The starting design is a 125-residue nanobody modelled against an Imm30 family immunity protein from Methylorubrum podarium. All structures and outcomes come from comparing computed predictions, not from measurements.

Target: MSGADRSAWDALRHEVERGGARPHVIDTLIGRLPDRRDAGATAALLSLLSDRAPYDEGMFSILHAAEAADDATYVAGLLESVETLTTAAPRWASIVLMRVLNHEGSRDALVRQVRAAPVAVKEAVRSLAERIDAASPEFRNRTAPVILAAG

Starting design: EVQLVESGGGLVEAGGSLRLSCVASGLTSTIKAMAWFRQVPGQEREFVSHISKSGSSTYYADSVKGRFTISRDNAKNAMYLQMNELKPDDTAVYYCAAALDDDGISYFVEFFSFWGQGTQVTVSS

Predicted structure:
């Protein structure tokens, strides 16, 4: 990673953590990031999500940037970050999972990849999916395959 | 930023009707969906009804289906809940909520970014 790349990521992290997490600033800083759509970049973006951020608009900007990757890559990045995300930002973890479950492609990618995931990752995914299932039984057709795969 | 203000609550006899209103102000163009939730003290907020920004997609909790009707007036940035055949079990504080995204579960409270302060509905026997 180049020094310019590291600086762009550091600026975004600083705005989210210390700079007020202002939506227009976040949008500008996202535009300065390198055009990378790999699992690591996806995980780095998801790791910025915060339940303490004062503006959901800025958090959705970060989430949409992460979702720009294809389904398989996005899900791989989610699985890299899910343990931390569920602990540090449980509300945004729930939103992220709900959005994955709403689309057949990303849901199917999650089912496939979670089967091979480490136990701690499976447990984090299952816990989130079970919470969604308990709160919204109408969503069971989407949560059940994921819960089974996380076994 | 978006602000939501509910009105229209009150005391009504069982079998009666009320119409709730919710007026949105601020950056209302960012809203993708609106919903009604209700809450009895000591319980979690319960989903009541949802409507998309266009008004073309509506959804109702089973407990209110056939009795309640959600609608919008986009010119006024307003959403309404017509509540007919009210029962004592409908007694609650009713909240208006708005989401910045319509690609989620419309009855899951975490999905909604903005909330009103609530309006009390009391249904007597």
């Amino acid at each position: 990673m180049s020094g310019a790349d590291r600086s762009a990521w550091d600026a975004l992290r600083h705005e989210v953590e210390r700079g007020g997490a202002r939506p227009h600033v976040i949008d500008t800083l996202i535009g300065r990031l390198p055009d990378r759509r790999d699992a690591g970049a996806t995980a780095a973006l998801l790791s910025l999500l915060s339940d303490r951020a004062p503006y959901d608009e800025g958090m959705f900007s970060i989430l949409h940037a992460a979702e720009a990757a294809d389904d398989a890559t996005y899900v791989a990045g989610l699985l890299e970050s899910v343990e931390t995300l569920t602990t540090a930002a449980p509300r945004w973890a729930s939103i992220v999972l709900m959005r994955v479950l709403n689309h057949e492609g990303s849901r199917d990618a999650l089912v496939r990849q979670v089967r091979a995931a480490p136990v701690a990752v499976k447990e984090a995914v299952r816990s989130l999916a079970e919470r969604i299932d308990a709160a919204s039984p109408e969503f069971r057709n989407r949560t059940a395959p994921v819960i089974l795969a996380a076994g | 930023e978006v602000q939501l203000v509910e009105s229209g609550g009150g005391l009504v006899e069982a079998g009666g009707s009320l119409r709730l209103s919710c007026v949105a102000s601020g950056l209302t163009s960012t809203i993708k969906a609106m919903a009604w939730f209700r809450q009895v003290p000591g319980q979690e907020r319960e989903f009541v009804s949802h409507i998309s920004k266009s008004g073309s997609s509506t959804y109702y909790a089973d407990s209110v289906k056939g009795r309640f009707t959600i609608s919008r007036d986009n010119a006024k940035n307003a959403m309404y809940l017509q509540m007919n055949e009210l029962k004592p079990d409908d007694t609650a504080v009713y909240y208006c909520a708005a989401a910045l995204d319509d690609d989620g579960i419309s009855y899951f409270v975490e999905f909604f970014s903005f909330w009103g302060q609530g309006t009390q509905v009391t249904v007597s026997s």

Numbering is sequential along each chain, not by an antibody scheme. The nanobody lays its CDR3 loop across a largely helical surface. Its Leu100 rests on target Asp56, Glu57 and Phe60, and its Asp101 and Asp103 form salt bridges with target Arg99. Its Ile105, Phe108 and Phe111 gather around target Met98, while its Ser113 hydrogen-bonds to target Asp56. Each step mutates the parent sequence, the best nanobody so far.

Problem 1. Does Phe108→Asp make the nanobody a weaker binder?

Solution. Yes, it is predicted to be weaker. The CDR3 ring lay against target Ser94, Met98, Ile132 and Ala135, and the variant cannot be placed reliably. This mostly nonpolar patch probably accommodates a charge poorly.

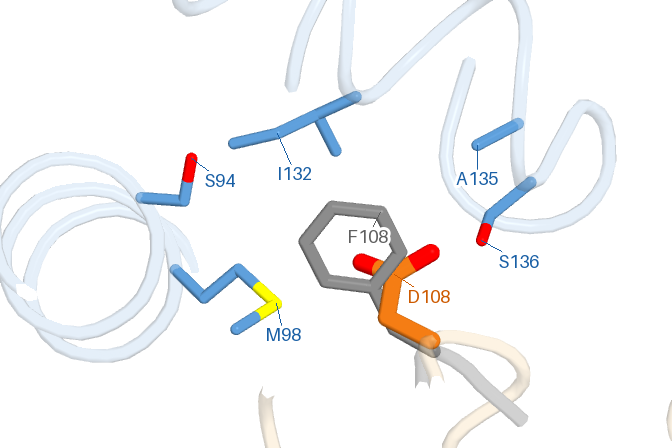
Phe108→Asp overlaid on the parent's pose near target Met98 and Ile132, with the old side chain gray, the new one orange and target residues blue. Throughout, dashed lines are the polar contacts of just the one model drawn; the text goes by what most predictions agree on, which may be fewer bonds.

Problem 2. How should Phe112→Gln rank against the parent sequence?

Solution. Below it in predicted binding. This CDR3 phenylalanine only grazed target Arg91, yet the variant's pose is uncertain. The contacts do not explain this; the ring may support the loop's shape.

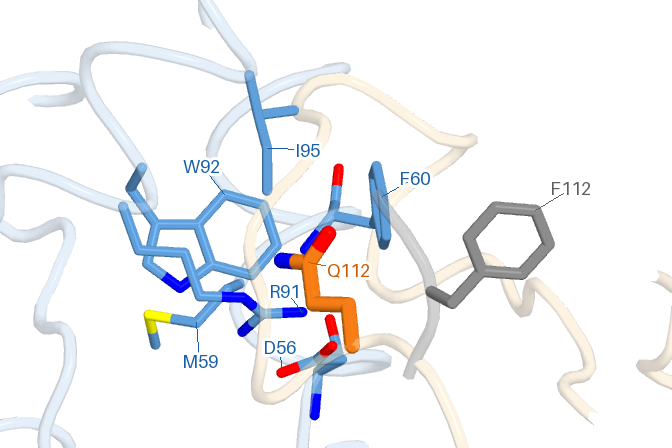
Phe112→Gln overlaid on the parent's pose near target Arg91 and Trp92.

Problem 3. Is the Leu100→Ile variant a stronger binder?

Solution. Yes, it is predicted to be stronger, and it becomes the parent sequence. Both side chains meet target Asp56, Glu57 and Phe60. Isoleucine branches closer to the backbone, which may improve the fit or steady CDR3.

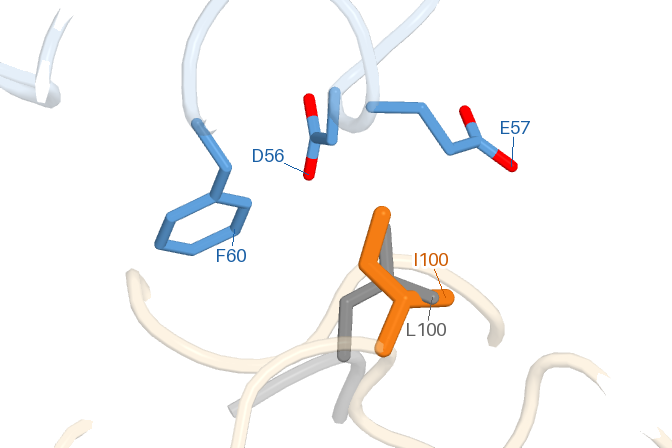
Leu100→Ile beside target Asp56, Glu57 and Phe60.

Problem 4. Would Ser113→Ala hurt how the nanobody sticks?

Solution. Yes, it is predicted to hurt greatly. Serine hydrogen-bonded to target Asp56, and no dependable pose emerges with alanine. Only a hydroxyl is removed, suggesting that this bond anchors the end of CDR3.

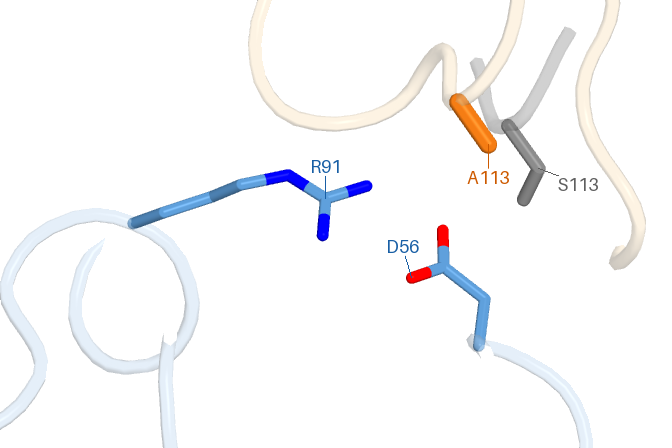
Ser113→Ala beside target Asp56 and Arg91.

Problem 5. Does Phe108→Ser weaken binding?

Solution. No, predicted binding is about unchanged, and the parent sequence stays. The ring touched target Ser94, Ile132, Ala135 and Ser136, whereas serine touches only Met98. A small neutral residue seems tolerable here, though the contacts do not show why losing the ring costs so little.

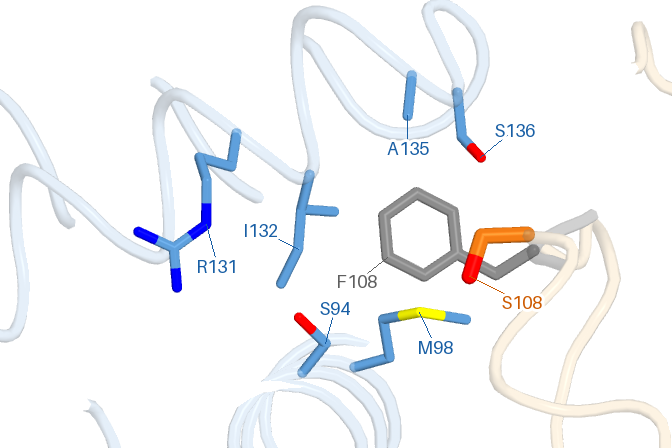
Phe108→Ser near target Ser94, Met98 and Ile132.

Problem 6. Where does Phe108→Leu + Phe112→Val + Phe114→Gly rank?

Solution. Far below the parent sequence in predicted binding, with no settled pose. CDR3 loses the ring beside target Ile132 and two that brushed target Arg91 and Glu57. Both packing and loop support may suffer, but no single mutation can be blamed.

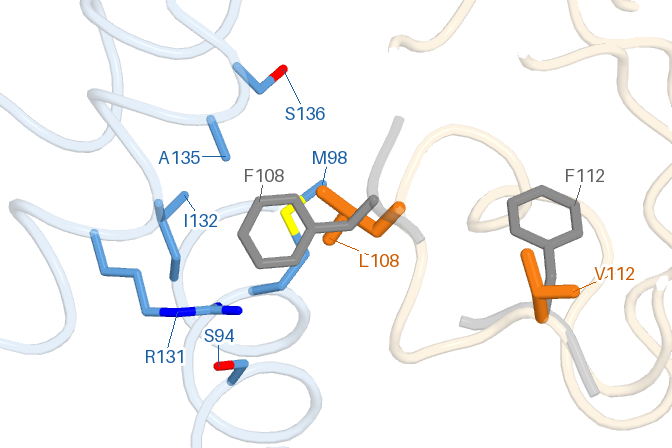
Phe108→Leu + Phe112→Val overlaid on the parent's pose, with target Met98 and Ile132.

Problem 7. Is Asp101→Arg + Phe111→Tyr + Phe114→Tyr a stronger binder?

Solution. No, it is predicted to be far weaker, and its placement is unclear. Asp101 paired with target Arg99 and hydrogen-bonded to His64, so arginine could turn attraction into repulsion. Phe111 lay on the target's nonpolar Ile95 and Met98, where a hydroxyl may fit poorly, while Phe114 just skimmed Glu57. These effects cannot be separated.

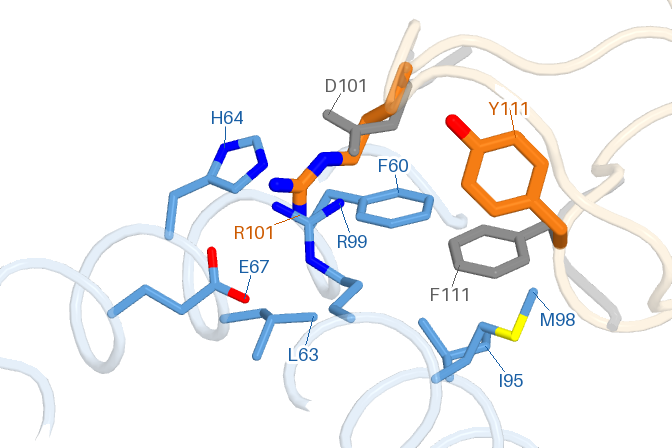
Asp101→Arg + Phe111→Tyr overlaid on the parent's pose near target His64, Met98 and Arg99.

Problem 8. Would Ile100→Tyr + Tyr107→Gly + Phe112→Asn hurt binding?

Solution. Yes, severely, according to the prediction, which finds no reliable arrangement. Tyrosine may crowd the site by target Phe60, glycine removes the CDR3 ring that met target Phe139, and position 112 again turns polar. Any of these could contribute.

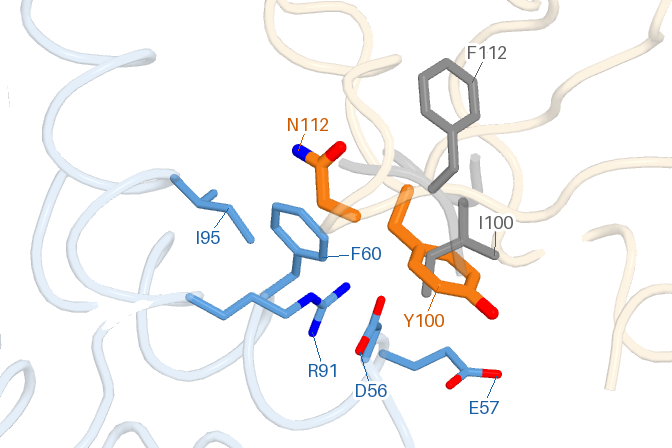
Ile100→Tyr + Phe112→Asn with target Glu57, Phe60 and Arg91.

Problem 9. Does Asp103→His make the nanobody a weaker binder?

Solution. No, a stronger one in the prediction, and the mutation is kept. In the parent sequence, this aspartate touched target Arg99 and hydrogen-bonded to Asn102. Histidine reaches target Phe60, hydrogen-bonds to Arg99 and holds Asn102 through a backbone hydrogen bond. The nanobody's Asp102 also gains a backbone bond with target Arg99. These additions may explain the gain.

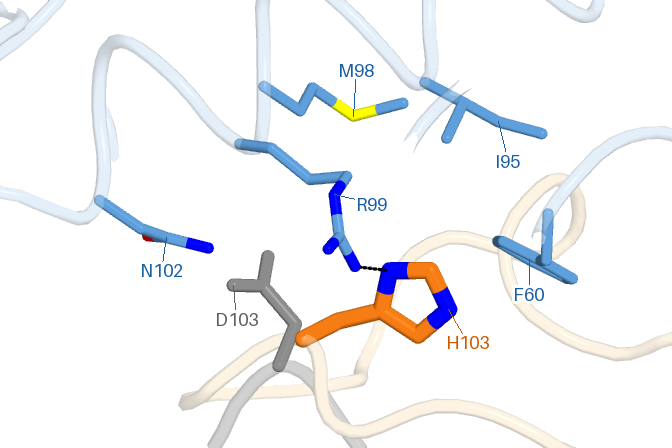
Asp103→His beside target Phe60, Arg99 and Asn102.

Problem 10. How should Ser54→Asp + His103→Lys + Ser106→Tyr be ranked?

Solution. Far above the parent sequence in predicted binding, so all three carry forward. Positions 54 in CDR2 and 106 in CDR3 have no lasting target contact before or after. Lysine gives up histidine's bonds and only skims target Arg99, and the nanobody's Asp102 loses its bond too. However, its Ile105, Tyr107 and Phe111 gain contacts with target Met98, Ser136 and Arg99, respectively. The loop may seat better, though no one mutation can take the credit.

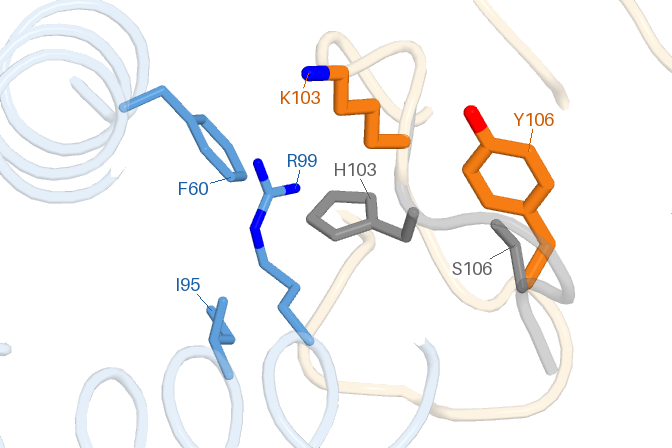
His103→Lys + Ser106→Tyr with target Phe60, Ile95 and Arg99.

Problem 11. Is the Phe108→Ile variant a stronger binder?

Solution. No, it is computed to be much weaker. The ring now spans target Met98, Ile132, Ser136 and Phe139, while isoleucine retains only Met98. The nanobody's Tyr107 also trades target Ser136 for Glu138. Serine's earlier tolerance suggests that the ring matters more in this parent sequence, or that branched side chains fit badly.

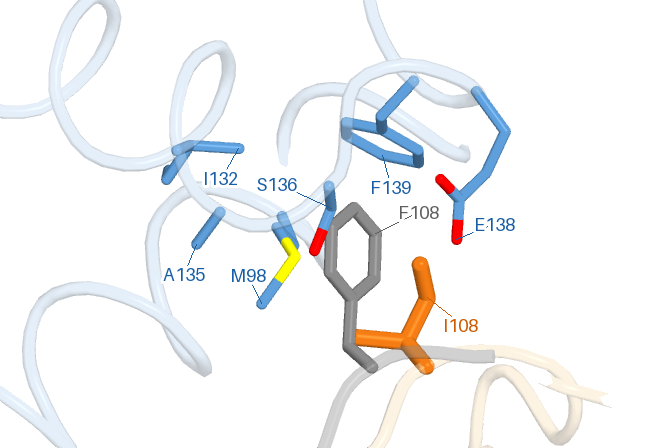
Phe108→Ile near target Met98, Ile132 and Phe139.

Problem 12. Would Ser113→Gln hurt how the nanobody sticks?

Solution. Yes, a large loss is predicted, and the pose becomes doubtful. Glutamine can donate hydrogen bonds but is probably too long to reproduce serine's bond to target Asp56. Together with alanine, it suggests that both polarity and reach matter.

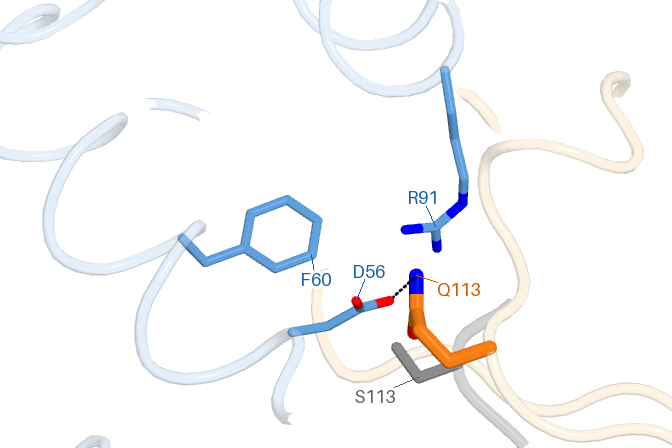
Ser113→Gln beside target Asp56, Phe60 and Arg91.

Problem 13. Does Phe108→Leu weaken binding?

Solution. Yes, it is predicted to be far weaker. Like isoleucine, leucine keeps target Met98 but loses Ile132, Ser136 and Phe139. The nanobody's Glu110 also leaves target Ser94. Hydrophobicity alone apparently cannot replace the flat ring's reach.

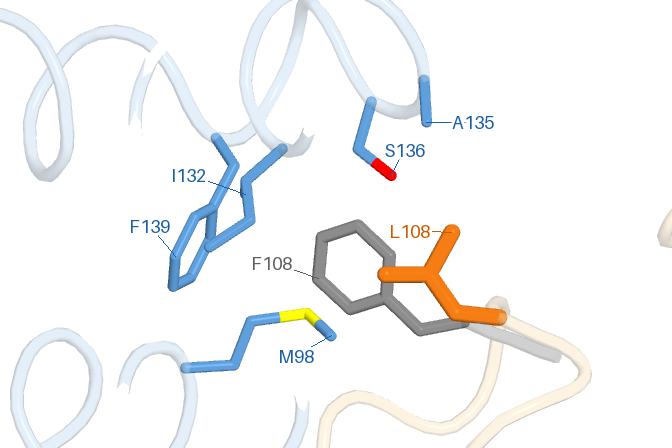
Phe108→Leu near target Met98, Ile132 and Phe139.

Problem 14. Where does Ile105→Phe rank against the parent sequence?

Solution. Far below it in predicted binding. The ring keeps isoleucine's contacts with target Met98, Asn102 and Phe139 and adds Leu101 and Arg142. But the nanobody's Asp101 loses its bond to target His64, its Glu110 leaves target Ile95, and its Lys103 approaches the like-charged target Arg99. The extra bulk seems to displace the loop.

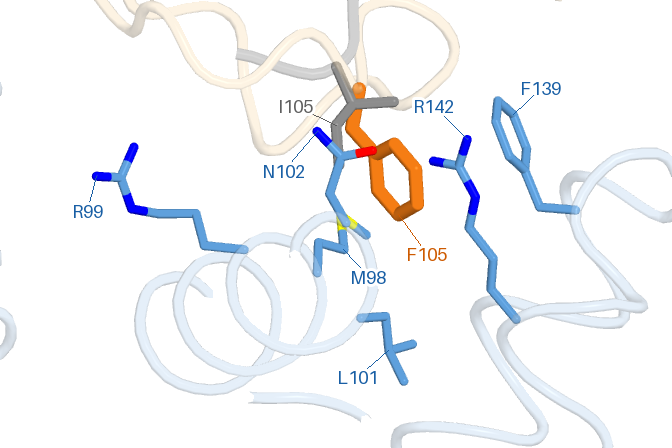
Ile105→Phe among target Met98, Asn102, Phe139 and Arg142.

Problem 15. Is Tyr59→Trp + Tyr107→Phe + Ser113→Gly a stronger binder?

Solution. No, the prediction is much weaker, without a trustworthy pose. Tyr59 in CDR2 hydrogen-bonded to target Glu138, Tyr107 lay against Ser136 and Phe139, and Ser113 bonded to Asp56. All three hydroxyls disappear. The earlier results at 113 make glycine a suspect, without clearing the others.

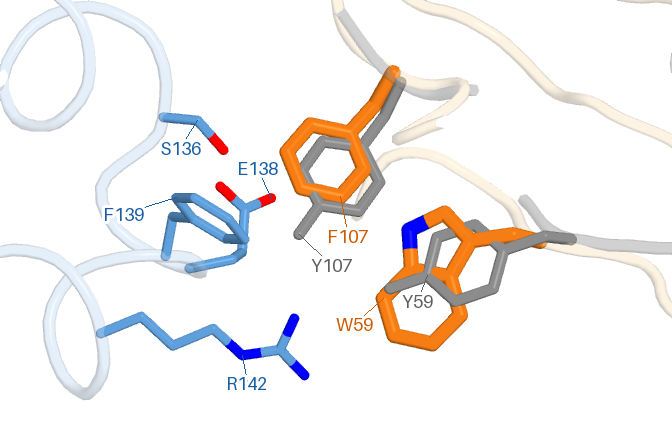
Tyr107→Phe + Tyr59→Trp near target Ser136, Glu138 and Phe139.

Problem 16. Would Ile100→Leu + Lys103→Asp + Tyr107→Arg hurt binding?

Solution. Yes, it is predicted to hurt badly. Leucine keeps isoleucine's partners, aspartate forms a salt bridge with target Arg99, and arginine forms one with target Glu138. Yet position 107 loses target Ser136 and Phe139, the nanobody's Asp101 loses His64, and its Glu110 loses Ser94 and Ile95. The new charge pairs apparently cannot offset the poorer fit, though each mutation's share is unknown.

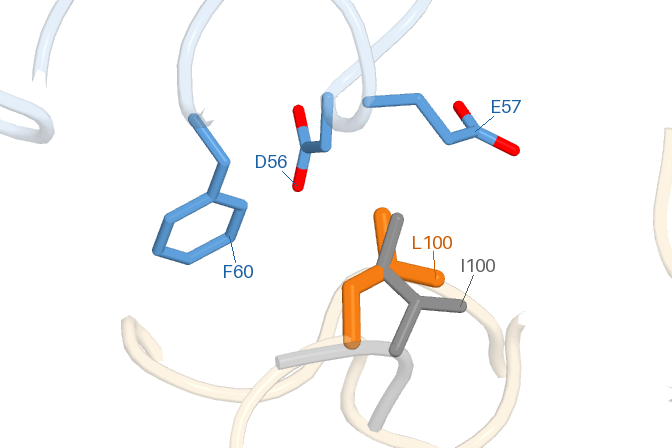
Ile100→Leu beside target Asp56, Glu57 and Phe60.

The best design comes from step 10 and carries Ser54→Asp + Leu100→Ile + Asp103→Lys + Ser106→Tyr. It is predicted to bind far better than the start, with a confidently modelled interface.

Final design: EVQLVESGGGLVEAGGSLRLSCVASGLTSTIKAMAWFRQVPGQEREFVSHISKDGSSTYYADSVKGRFTISRDNAKNAMYLQMNELKPDDTAVYYCAAAIDDKGIYYFVEFFSFWGQGTQVTVSS

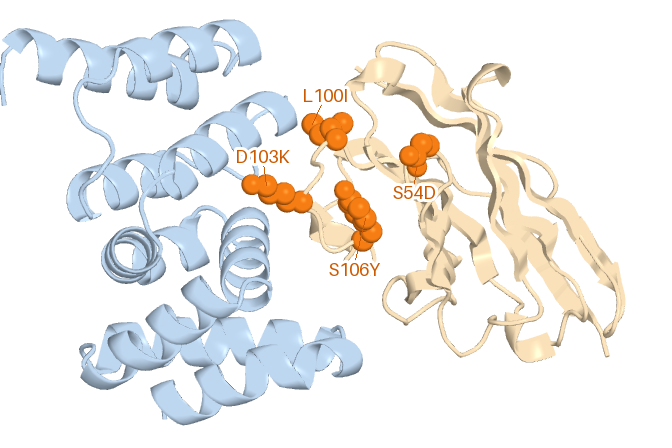
The final complex, with the target pale blue, the nanobody pale orange and side chains that differ from the start as orange spheres.

For this target, the predictions favor a CDR3 with closely fitted hydrophobic side chains: isoleucine at 100 against target Phe60, isoleucine rather than phenylalanine at 105, and phenylalanine at 108 spanning target Met98, Ile132 and Phe139. A short hydroxyl at 113, bonded to target Asp56, is strongly preferred. The nanobody's Tyr59, Asp101, Tyr107, Glu110 and Phe111 complete the modelled interface, though none was tested alone. Asp101 supplies the acid for target Arg99, so position 103 need not.

The predictions disfavor a charge or a branched aliphatic residue at 108, replacing Ser113, and exchanging Phe112 for a polar residue, despite its slight contact. Extra contacts or salt bridges appear to be a poor trade when they unseat the rest of the loop.